# A minibinder for a Gemella NifU domain, swap by swap

The target was the NIF system FeS cluster assembly NifU C-terminal domain-containing protein from Gemella.

Target sequence: MNKEYYETVDKIKFELEKIRPKLIKDGGNIEFINFKNGILKIRFLGECAHCELSHITLKYAIEKTIVEKIPEVNKVIEVKMSVV

Starting binder sequence: HSLSKKERKRLVKEIIRTHRRINKLEIAMINLAEEYPPDDKEAQKIAKKNDKKLKKEKKLIYKLLEILLQ

Predicted complex (target, then binder):
């Protein structure tokens, strides 16, 4: 049974929902991609691309929060996907 | 409070460079996982080495961001 997996994914999504309003205010968003083998993959969306430092700051703040609150998450990796 | 404009500019450059090294390591680990079976011993050695580097780089970028945001 994968009950623990779905509980972990629910915790991850809950934490992402806390962060989403701040991202939307800044013209961005965040997307859950997957969680596998302790690795959380996320994607940042939006048009704050001319502010690389803000993007970096947000990535690592999210990673620190997620890893601290959800021990099952070992790494957070940002996936950059082109919207075609 | 303590950071001059020059110090802040150097700190920002170091944060960006560290982030770029982290991205390269993360991509390398994704590529290893996609190209080799999980029991491949050479891929495991490379993954372990990259994981050690990744942990060090992440400790560094967290520290640099703390300094920037204080």
């Amino acid at each position: 049974m994968n009950k623990e997996y779905y509980e972990t994914v629910d915790k991850i999504k809950f934490e992402l929902e806390k962060i989403r309003p701040k991202l939307i205010k800044d013209g961005g968003n965040i997307e859950f991609i997957n969680f596998k083998n302790g690795i959380l993959k996320i994607r940042f969306l939006g048009e704050c691309a001319h502010c690389e430092l803000s993007h970096i700051t947000l990535k690592y703040a999210i990673e620190k929060t997620i890893v601290e609150k959800i021990p099952e998450v070992n790494k957070v990796i940002e996936v950059k996907m082109s919207v075609v | 409070h303590s950071l001059s404009k020059k110090e802040r500019k150097r700190l920002v450059k170091e944060i960006i460079r560290t982030h770029r090294r982290i991205n390269k390591l993360e991509i390398a680990m994704i590529n290893l996982a996609e190209e080799y079976p999980p029991d491949d011993k050479e891929a495991q050695k490379i993954a372990k080495k990259n994981d050690k580097k990744l942990k060090k780089e992440k400790k560094l970028i967290y520290k640099l961001l703390e300094i920037l945001l204080q």

All structures and effects described here were predicted by computation, and none was measured in an experiment.

## Along the target's helix

Step 1 made the swap Lys58Met in the binder's second helix, and predicted affinity turned out about unchanged. The lysine had formed a salt bridge with the target's Glu63, but it also sat near the target's positively charged Lys59. Methionine gave up both the attraction and the repulsion and leaned against the target's Tyr60, a trade that may have evened out. The parent, meaning the best design so far, remained the starting sequence, since only improvements were carried forward.

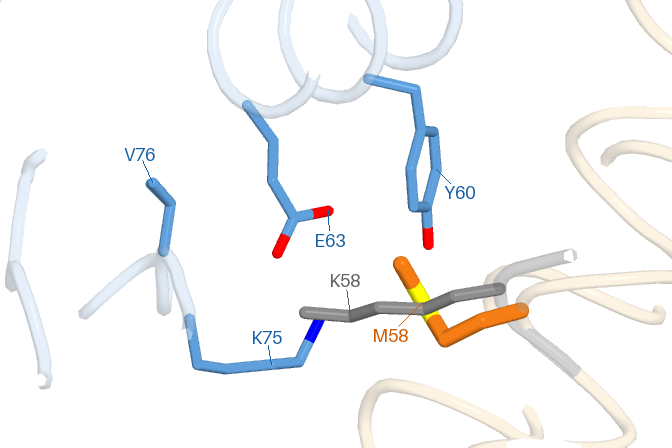
Lys58Met, with the old side chain in gray, the new one in orange, and the target's Tyr60, Glu63, Lys75 and Val76 in blue. Each close-up shows one of several predicted models, with close polar atoms joined by dashes; the text counts only contacts that most of the models share.

For binding to the target, His19Leu in step 2 was predicted to be detrimental. From the binder's first helix, the histidine had rested against the target's Ile56 and Tyr60 and hydrogen-bonded to that tyrosine. With leucine, the binder could not be placed reliably on the target. Leucine offers neither a flat ring nor a hydrogen-bonding group, so this site probably needed more than a greasy side chain.

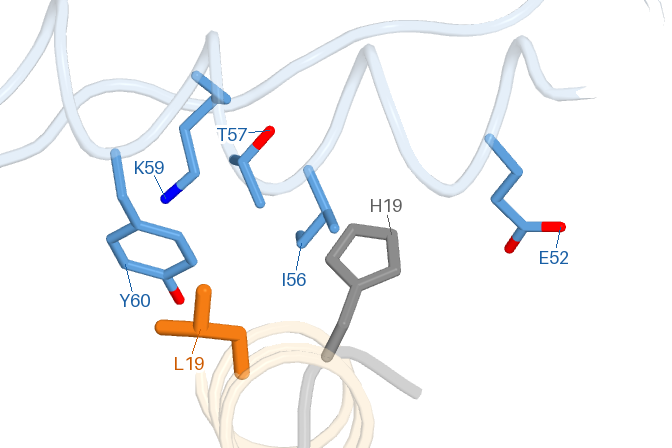
His19Leu with the target's Glu52, Ile56, Thr57, Lys59 and Tyr60.

Step 3 tried Lys24Arg, giving a binder predicted to be on par with the parent. Neither side chain at this first-helix position made lasting contact with the target. Exchanging one positive residue for another away from the interface presumably left the target little to notice.

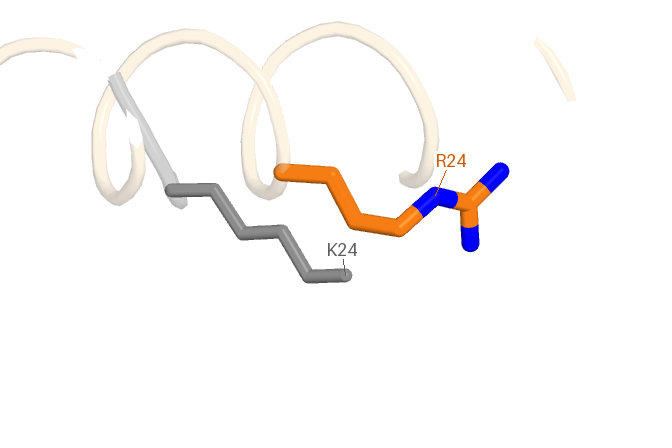
Lys24Arg, with no target residue near enough to be drawn.

With Ile15His in step 4, the modelled complex seemed more loosely bound. The isoleucine, also in the first helix, had only grazed the target's Leu53 and Ile56, yet the variant had no dependable binding mode. A polar ring may have been a poor neighbor for that hydrophobic patch, or it may have disturbed the binder's own packing. The light original contacts did not settle which.

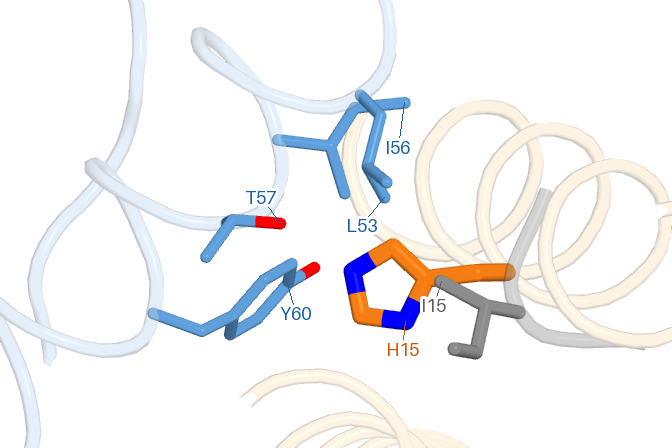
Ile15His beside the target's Leu53, Ile56, Thr57 and Tyr60.

Following Arg20Asp in step 5, predicted binding was essentially unaltered. This first-helix swap replaced a salt bridge to the target's Glu52 with two negative charges close together, so the contacts alone did not explain the tie. Salt bridges exposed to water often contribute little, and this may have been one of them.

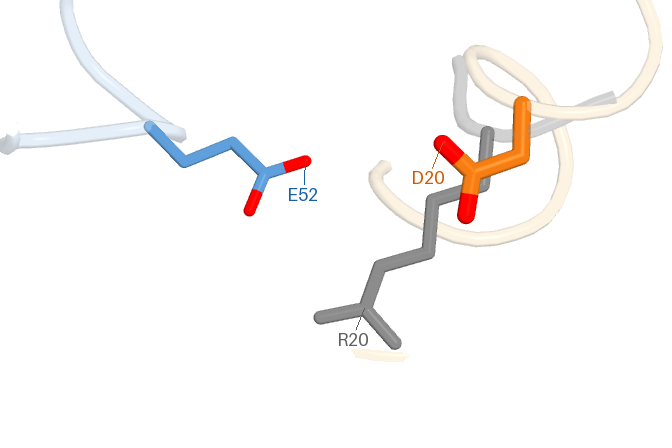
Arg20Asp and the target's Glu52.

Computed affinity following Glu26Lys, in step 6, turned out lower. The first-helix glutamate had paired with the target's Lys59 and lain against its Ile77, although the target's Glu63 was also close. After the charge reversal, no trustworthy arrangement of the complex emerged. Facing Lys59 with another positive charge plausibly cost more than any attraction to Glu63 could repay.

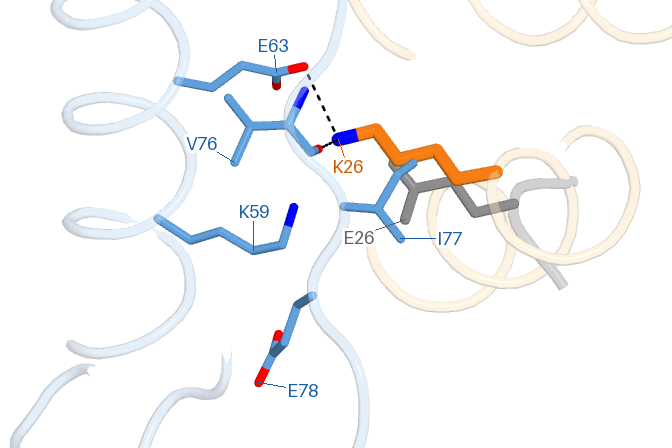
Glu26Lys among the target's Lys59, Glu63, Val76, Ile77 and Glu78.

For target binding, Glu66Asp in step 7 was predicted to be neutral. The glutamate, late in the second helix, had just brushed the target's Lys64, and the shorter aspartate made no consistent contact. So faint an interaction apparently had little to contribute.

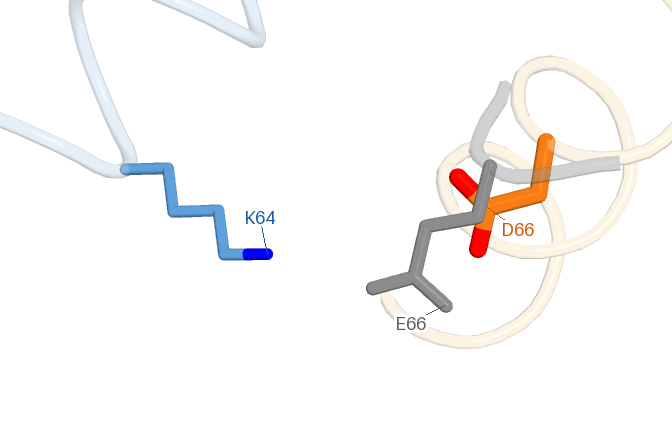
Glu66Asp and the target's Lys64.

Step 8 introduced Tyr62His in the second helix, and the binder was expected to hold about as well as the parent. The tyrosine had touched the target's Tyr60 and hydrogen-bonded to its Glu63. Histidine lost that bond but lay against the target's Tyr60 and Lys64. Keeping a ring on this surface may have mattered more than keeping the hydrogen bond.

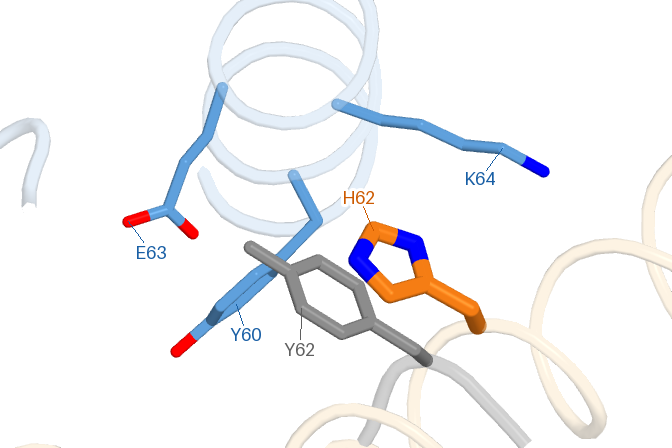
Tyr62His with the target's Tyr60, Glu63 and Lys64.

## The loop and strands on either side

With Ser2His, Ile16Lys and Ala33Glu together in step 9, the modelled complex seemed far more tightly bound. Binder position 2, in a loop, had no lasting target contact before or after. In the first helix, Ile16 had only skimmed the target's Glu52 and Ile56, whereas lysine settled against Glu52. Farther along that helix, Glu33 formed a salt bridge to the target's Lys41, where alanine had offered no regular contact.

The rest of the interface shifted too. The binder's His19 gained contact with the target's Lys59, and the binder's Asn23 hydrogen-bonded to the target's Lys80, while some second-helix contacts with the target's Glu63 and Lys75 disappeared. A firmer hold along the first helix was a plausible explanation, though no single swap could be credited. All three were carried into the new parent.

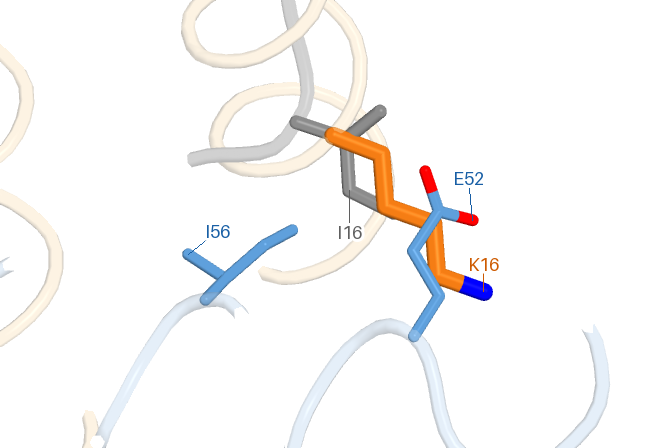
Ile16Lys with the target's Glu52 and Ile56.

Following Arg10Lys, Glu34Asp and Lys58Arg in step 10, predicted binding was reduced. Positions 10 and 34 in the first helix did not engage the target in either form. The binder's Arg58 kept the lysine's salt bridge to the target's Glu63 and its hydrogen bond to the target's Val76 backbone, and added close contact with Glu63. Elsewhere, the binder's His19, Asn23 and Glu26 lost packing against the target's Lys59, Lys80 and Glu78, respectively. These conservative swaps may have unsettled the first helix, but their effects could not be separated.

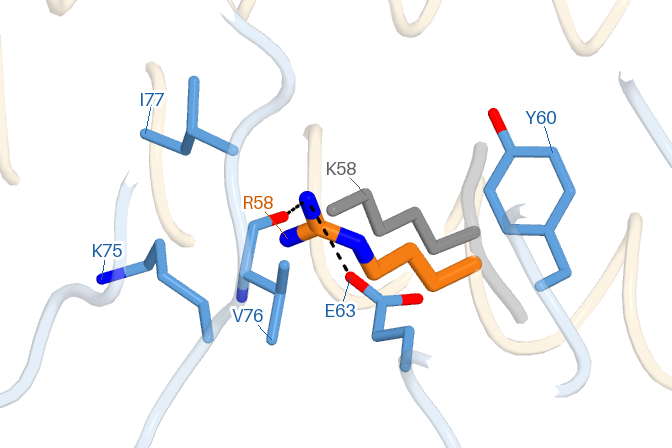
Lys58Arg with the target's Tyr60, Glu63, Lys75, Val76 and Ile77.

Predicted affinity following Lys16Tyr, in step 11, turned out higher. The lysine had simply leaned on the target's Glu52. Tyrosine nestled against the target's Cys51, Leu53 and Ile56 and hydrogen-bonded to the backbone of Cys51 and Leu53. Where a loop enters a helix, as the target's did here, backbone groups are often available for bonding. Tyrosine probably suited the spot because its hydroxyl could reach them while its ring covered hydrophobic surface. Tyr16 joined His2 and Glu33 in the new parent.

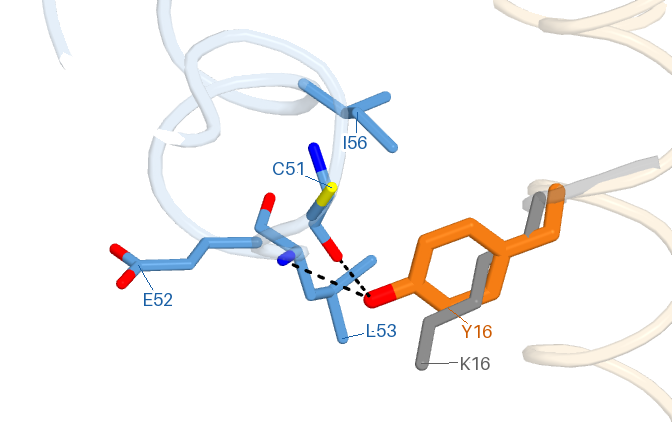
Lys16Tyr beside the target's Cys51, Glu52, Leu53 and Ile56.

For binding to the target, Ile30Trp in step 12 was predicted to be strongly detrimental. The first-helix isoleucine had fitted against Lys41 and Ile77 on the target's strands. Tryptophan still met Lys41, but it left Ile77 and reached the target's Val79 and Val83 instead. The bulky ring probably could not occupy the same niche, and its new neighbors did not appear to compensate.

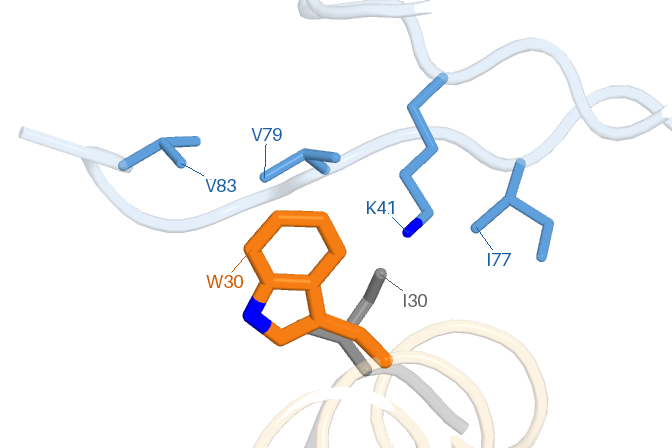
Ile30Trp with the target's Lys41, Ile77, Val79 and Val83.

Step 13 combined Tyr16Lys, Asp51Tyr and Lys58Arg, giving a binder predicted to be far looser than the parent. Back at position 16, lysine traded the tyrosine's backbone bonds and hydrophobic contacts for the target's Glu52. In the second helix, Tyr51 still touched the target's Lys75 but could not form the aspartate's salt bridge. The binder's Arg58 stayed paired with the target's Glu63 but lacked the bond to its Val76 backbone, and the binder's Asn23 let go of the target's Lys80. Given step 11, removing Tyr16 likely explained part of the drop, while the shares of the other swaps remained unknown.

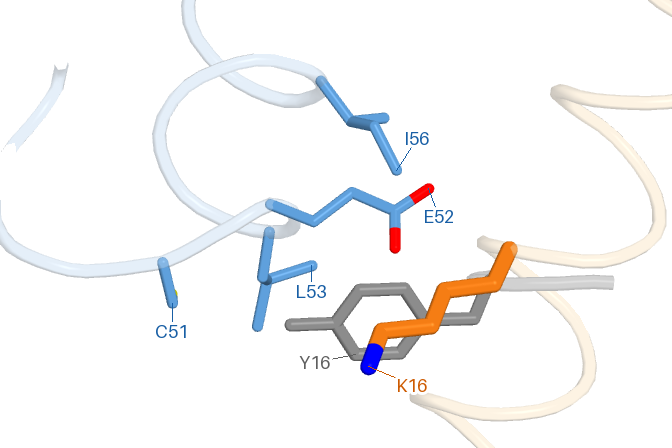
Tyr16Lys beside the target's Cys51, Glu52, Leu53 and Ile56.

## The charged center and the binder's second helix

With Glu26Gln, Asp51Glu and Leu68Met in step 14, the modelled complex seemed much more loosely bound. In this parent, the binder's Glu26 bridged the target's Lys59 and Lys80, lay against its Ile77 and Glu78, and hydrogen-bonded to the Glu78 backbone. The binder's Asp51 paired with the target's Lys75, and the binder's Leu68 met the target's Leu53. The variant's position was too uncertain for new contacts to be read. Removing the charge at position 26 was a reasonable suspect, but either of the other swaps could have contributed.

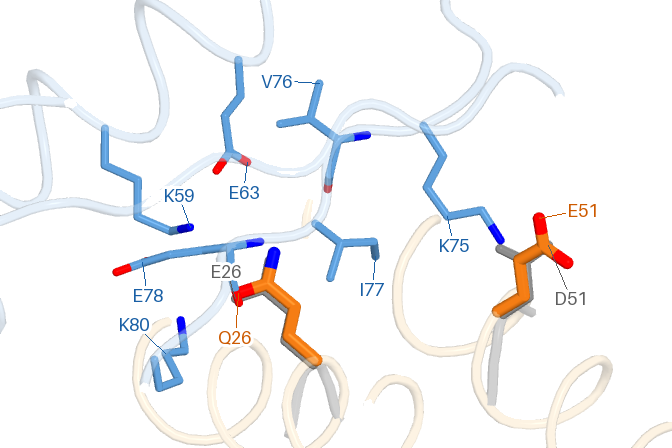
Glu26Gln and Asp51Glu, laid onto the parent's pose, with the target's Lys59, Glu63, Lys75, Val76, Ile77, Glu78 and Lys80.

Following Leu68Tyr in step 15, predicted binding was sharply reduced. Near the end of the second helix, the leucine had made a hydrophobic contact with the target's Leu53. With tyrosine, the binder found no convincing place on the target. A longer, stiffer side chain with a polar tip may have crowded this corner, where the binder's Val12 and Tyr16 also met Leu53.

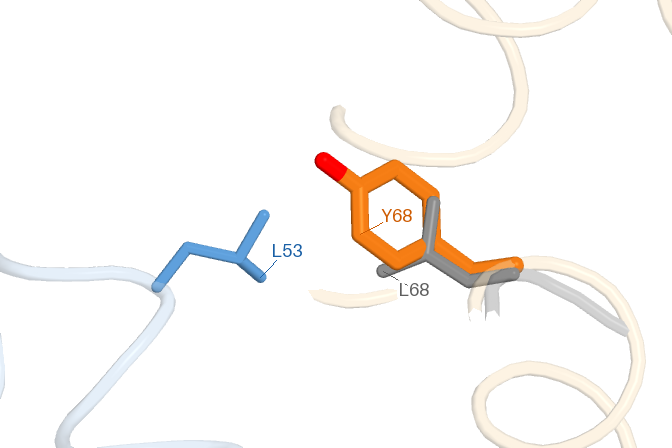
Leu68Tyr, laid onto the parent's pose, with the target's Leu53.

Computed affinity following Leu54Tyr, Ile61Val and Tyr62Phe, in step 16, turned out much lower. Locally, these second-helix swaps changed little. The binder's Tyr54 rested on the target's Lys75, which leucine had only grazed. Its Val61 still met the target's Tyr60, and its Phe62 still met the target's Tyr60 and Lys64.

Those contacts did not explain the loss, but the first helix offered a clue. The binder's Tyr16 lost its bond to the target's Leu53 backbone, its His19 lost contact with the target's Lys59, and its Asn23 lost the bond to the target's Lys80. Together, the swaps may have altered how the whole binder sat.

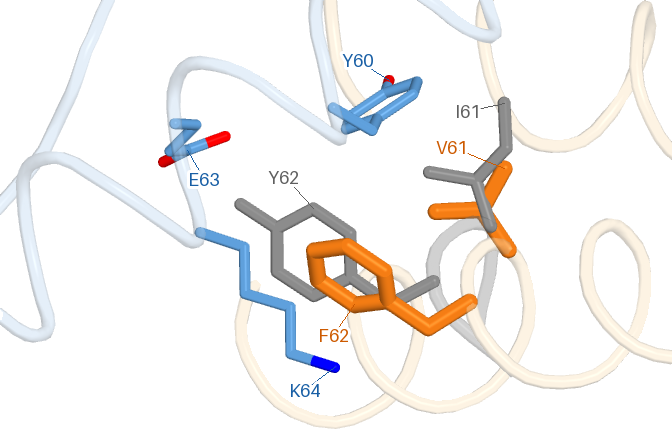
Tyr62Phe and Ile61Val with the target's Tyr60, Glu63 and Lys64.

For target binding, Glu26His in step 17 was predicted to be detrimental. Histidine preserved the contacts with the target's Ile77 and Glu78, including the backbone hydrogen bond. It lost the salt bridges to the target's Lys59 and Lys80, and the binder's His19 also slipped off Lys59. Because so much else survived locally, the result suggested that negative charge mattered here, despite the target's nearby Glu63 and Glu78.

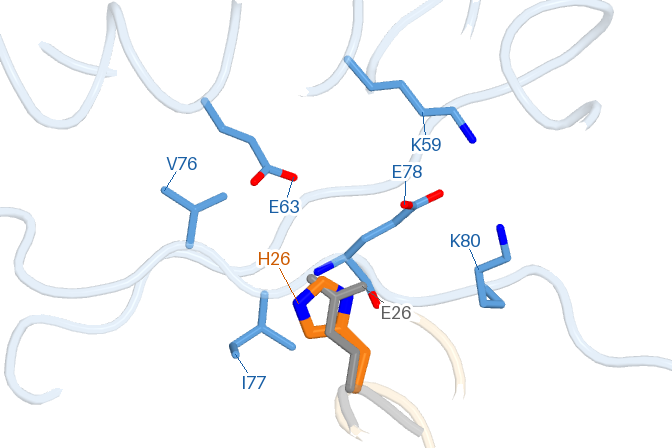
Glu26His among the target's Lys59, Glu63, Val76, Ile77, Glu78 and Lys80.

Step 18 combined Met29Ile, Lys58Arg and Leu69Ala, and the binder was expected to be far looser than the parent. First-helix position 29 moved from the target's Ile77 to its Lys75. The binder's Arg58 kept the salt bridge to the target's Glu63 and pressed against Glu63 and Lys75, but its backbone partner on the target switched from Val76 to Asn74. At the end of the second helix, Ala69 gave up a faint touch on the target's Thr57.

New contacts appeared, including a salt bridge from the binder's Arg20 to the target's Glu52, while the binder's Tyr16, His19 and Asn23 suffered the same losses as in step 16. This again suggested a shifted fit, with no one swap identifiable as the cause.

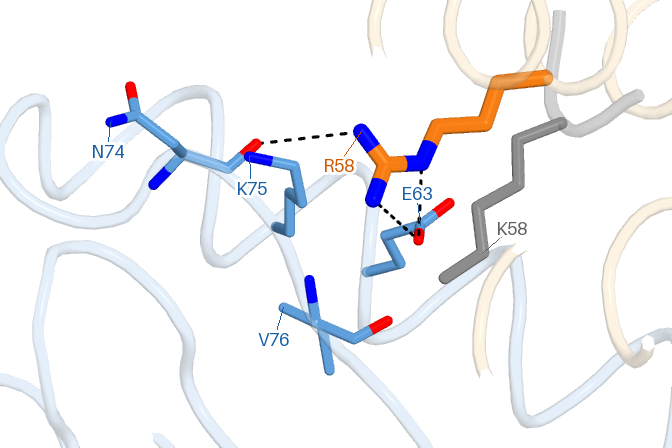
Lys58Arg with the target's Glu63, Asn74, Lys75 and Val76.

With Glu26Asp in step 19, the modelled complex seemed much more loosely bound, and no reliable bound arrangement was found. Aspartate carries the same charge as glutamate on a side chain one carbon shorter. It probably could not reach the target's Lys59, Lys80 and Glu78 backbone as glutamate had. Histidine had kept the backbone bond and fared less badly, which suggested that reach mattered alongside charge.

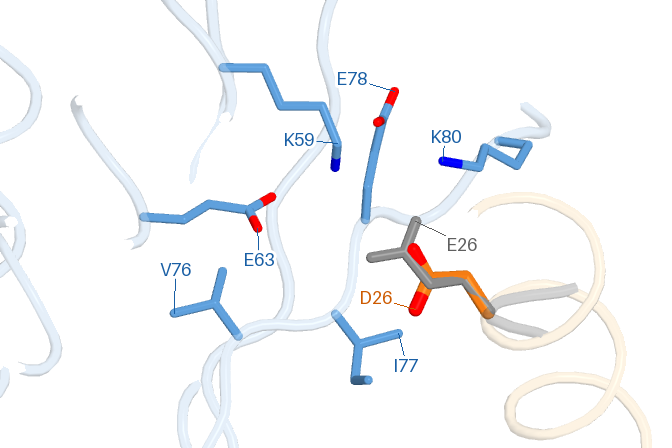
Glu26Asp, laid onto the parent's pose, with the target's Lys59, Glu63, Val76, Ile77, Glu78 and Lys80.

## The whole interface

The best design was the one from step 11. It differed from the start by Ser2His, Ile16Tyr and Ala33Glu, and it was predicted to bind far better, with a confidently modelled interface.

Final binder sequence: HHLSKKERKRLVKEIYRTHRRINKLEIAMINLEEEYPPDDKEAQKIAKKNDKKLKKEKKLIYKLLEILLQ

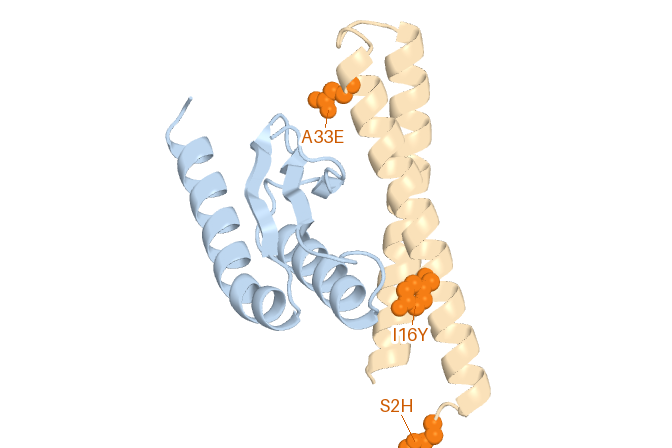
The final complex, with the target in pale blue, the binder in pale orange, and the side chains that differ from the start as orange spheres.

The predictions favored a binder that covered the target's Leu53, Ile56, Thr57 and Tyr60 with aliphatic side chains and a few well-placed rings. The binder's Val12, Ile22, Ile61, Leu65 and Leu68 supplied the aliphatic surface. Tyrosine at binder position 16, the only gain traced to a single swap, combined packing with bonds to the target's backbone, and histidine at 19 similarly combined packing with hydrogen bonding. Position 62 accepted tyrosine or histidine in the starting design.

Toward the target's strands, the predictions favored acidic side chains facing its lysines. The clearest case was glutamate at binder position 26, which appeared to need both its charge and its length. The binder's Glu33 and Asp51 paired with the target's Lys41 and Lys75, though neither was tested alone. Binder position 30 did better with a compact isoleucine against the target's Ile77 than with a large ring.

The swaps to avoid, by these predictions, were bulky aromatics at binder positions 30 and 68, histidine at 15, leucine at 19, and every replacement tried for Glu26. Arginine at 58 appeared only in losing combinations, so it was suspect without being proven harmful. Extra contacts on the second helix brought no predicted benefit when the first helix lost part of its hold at the same time.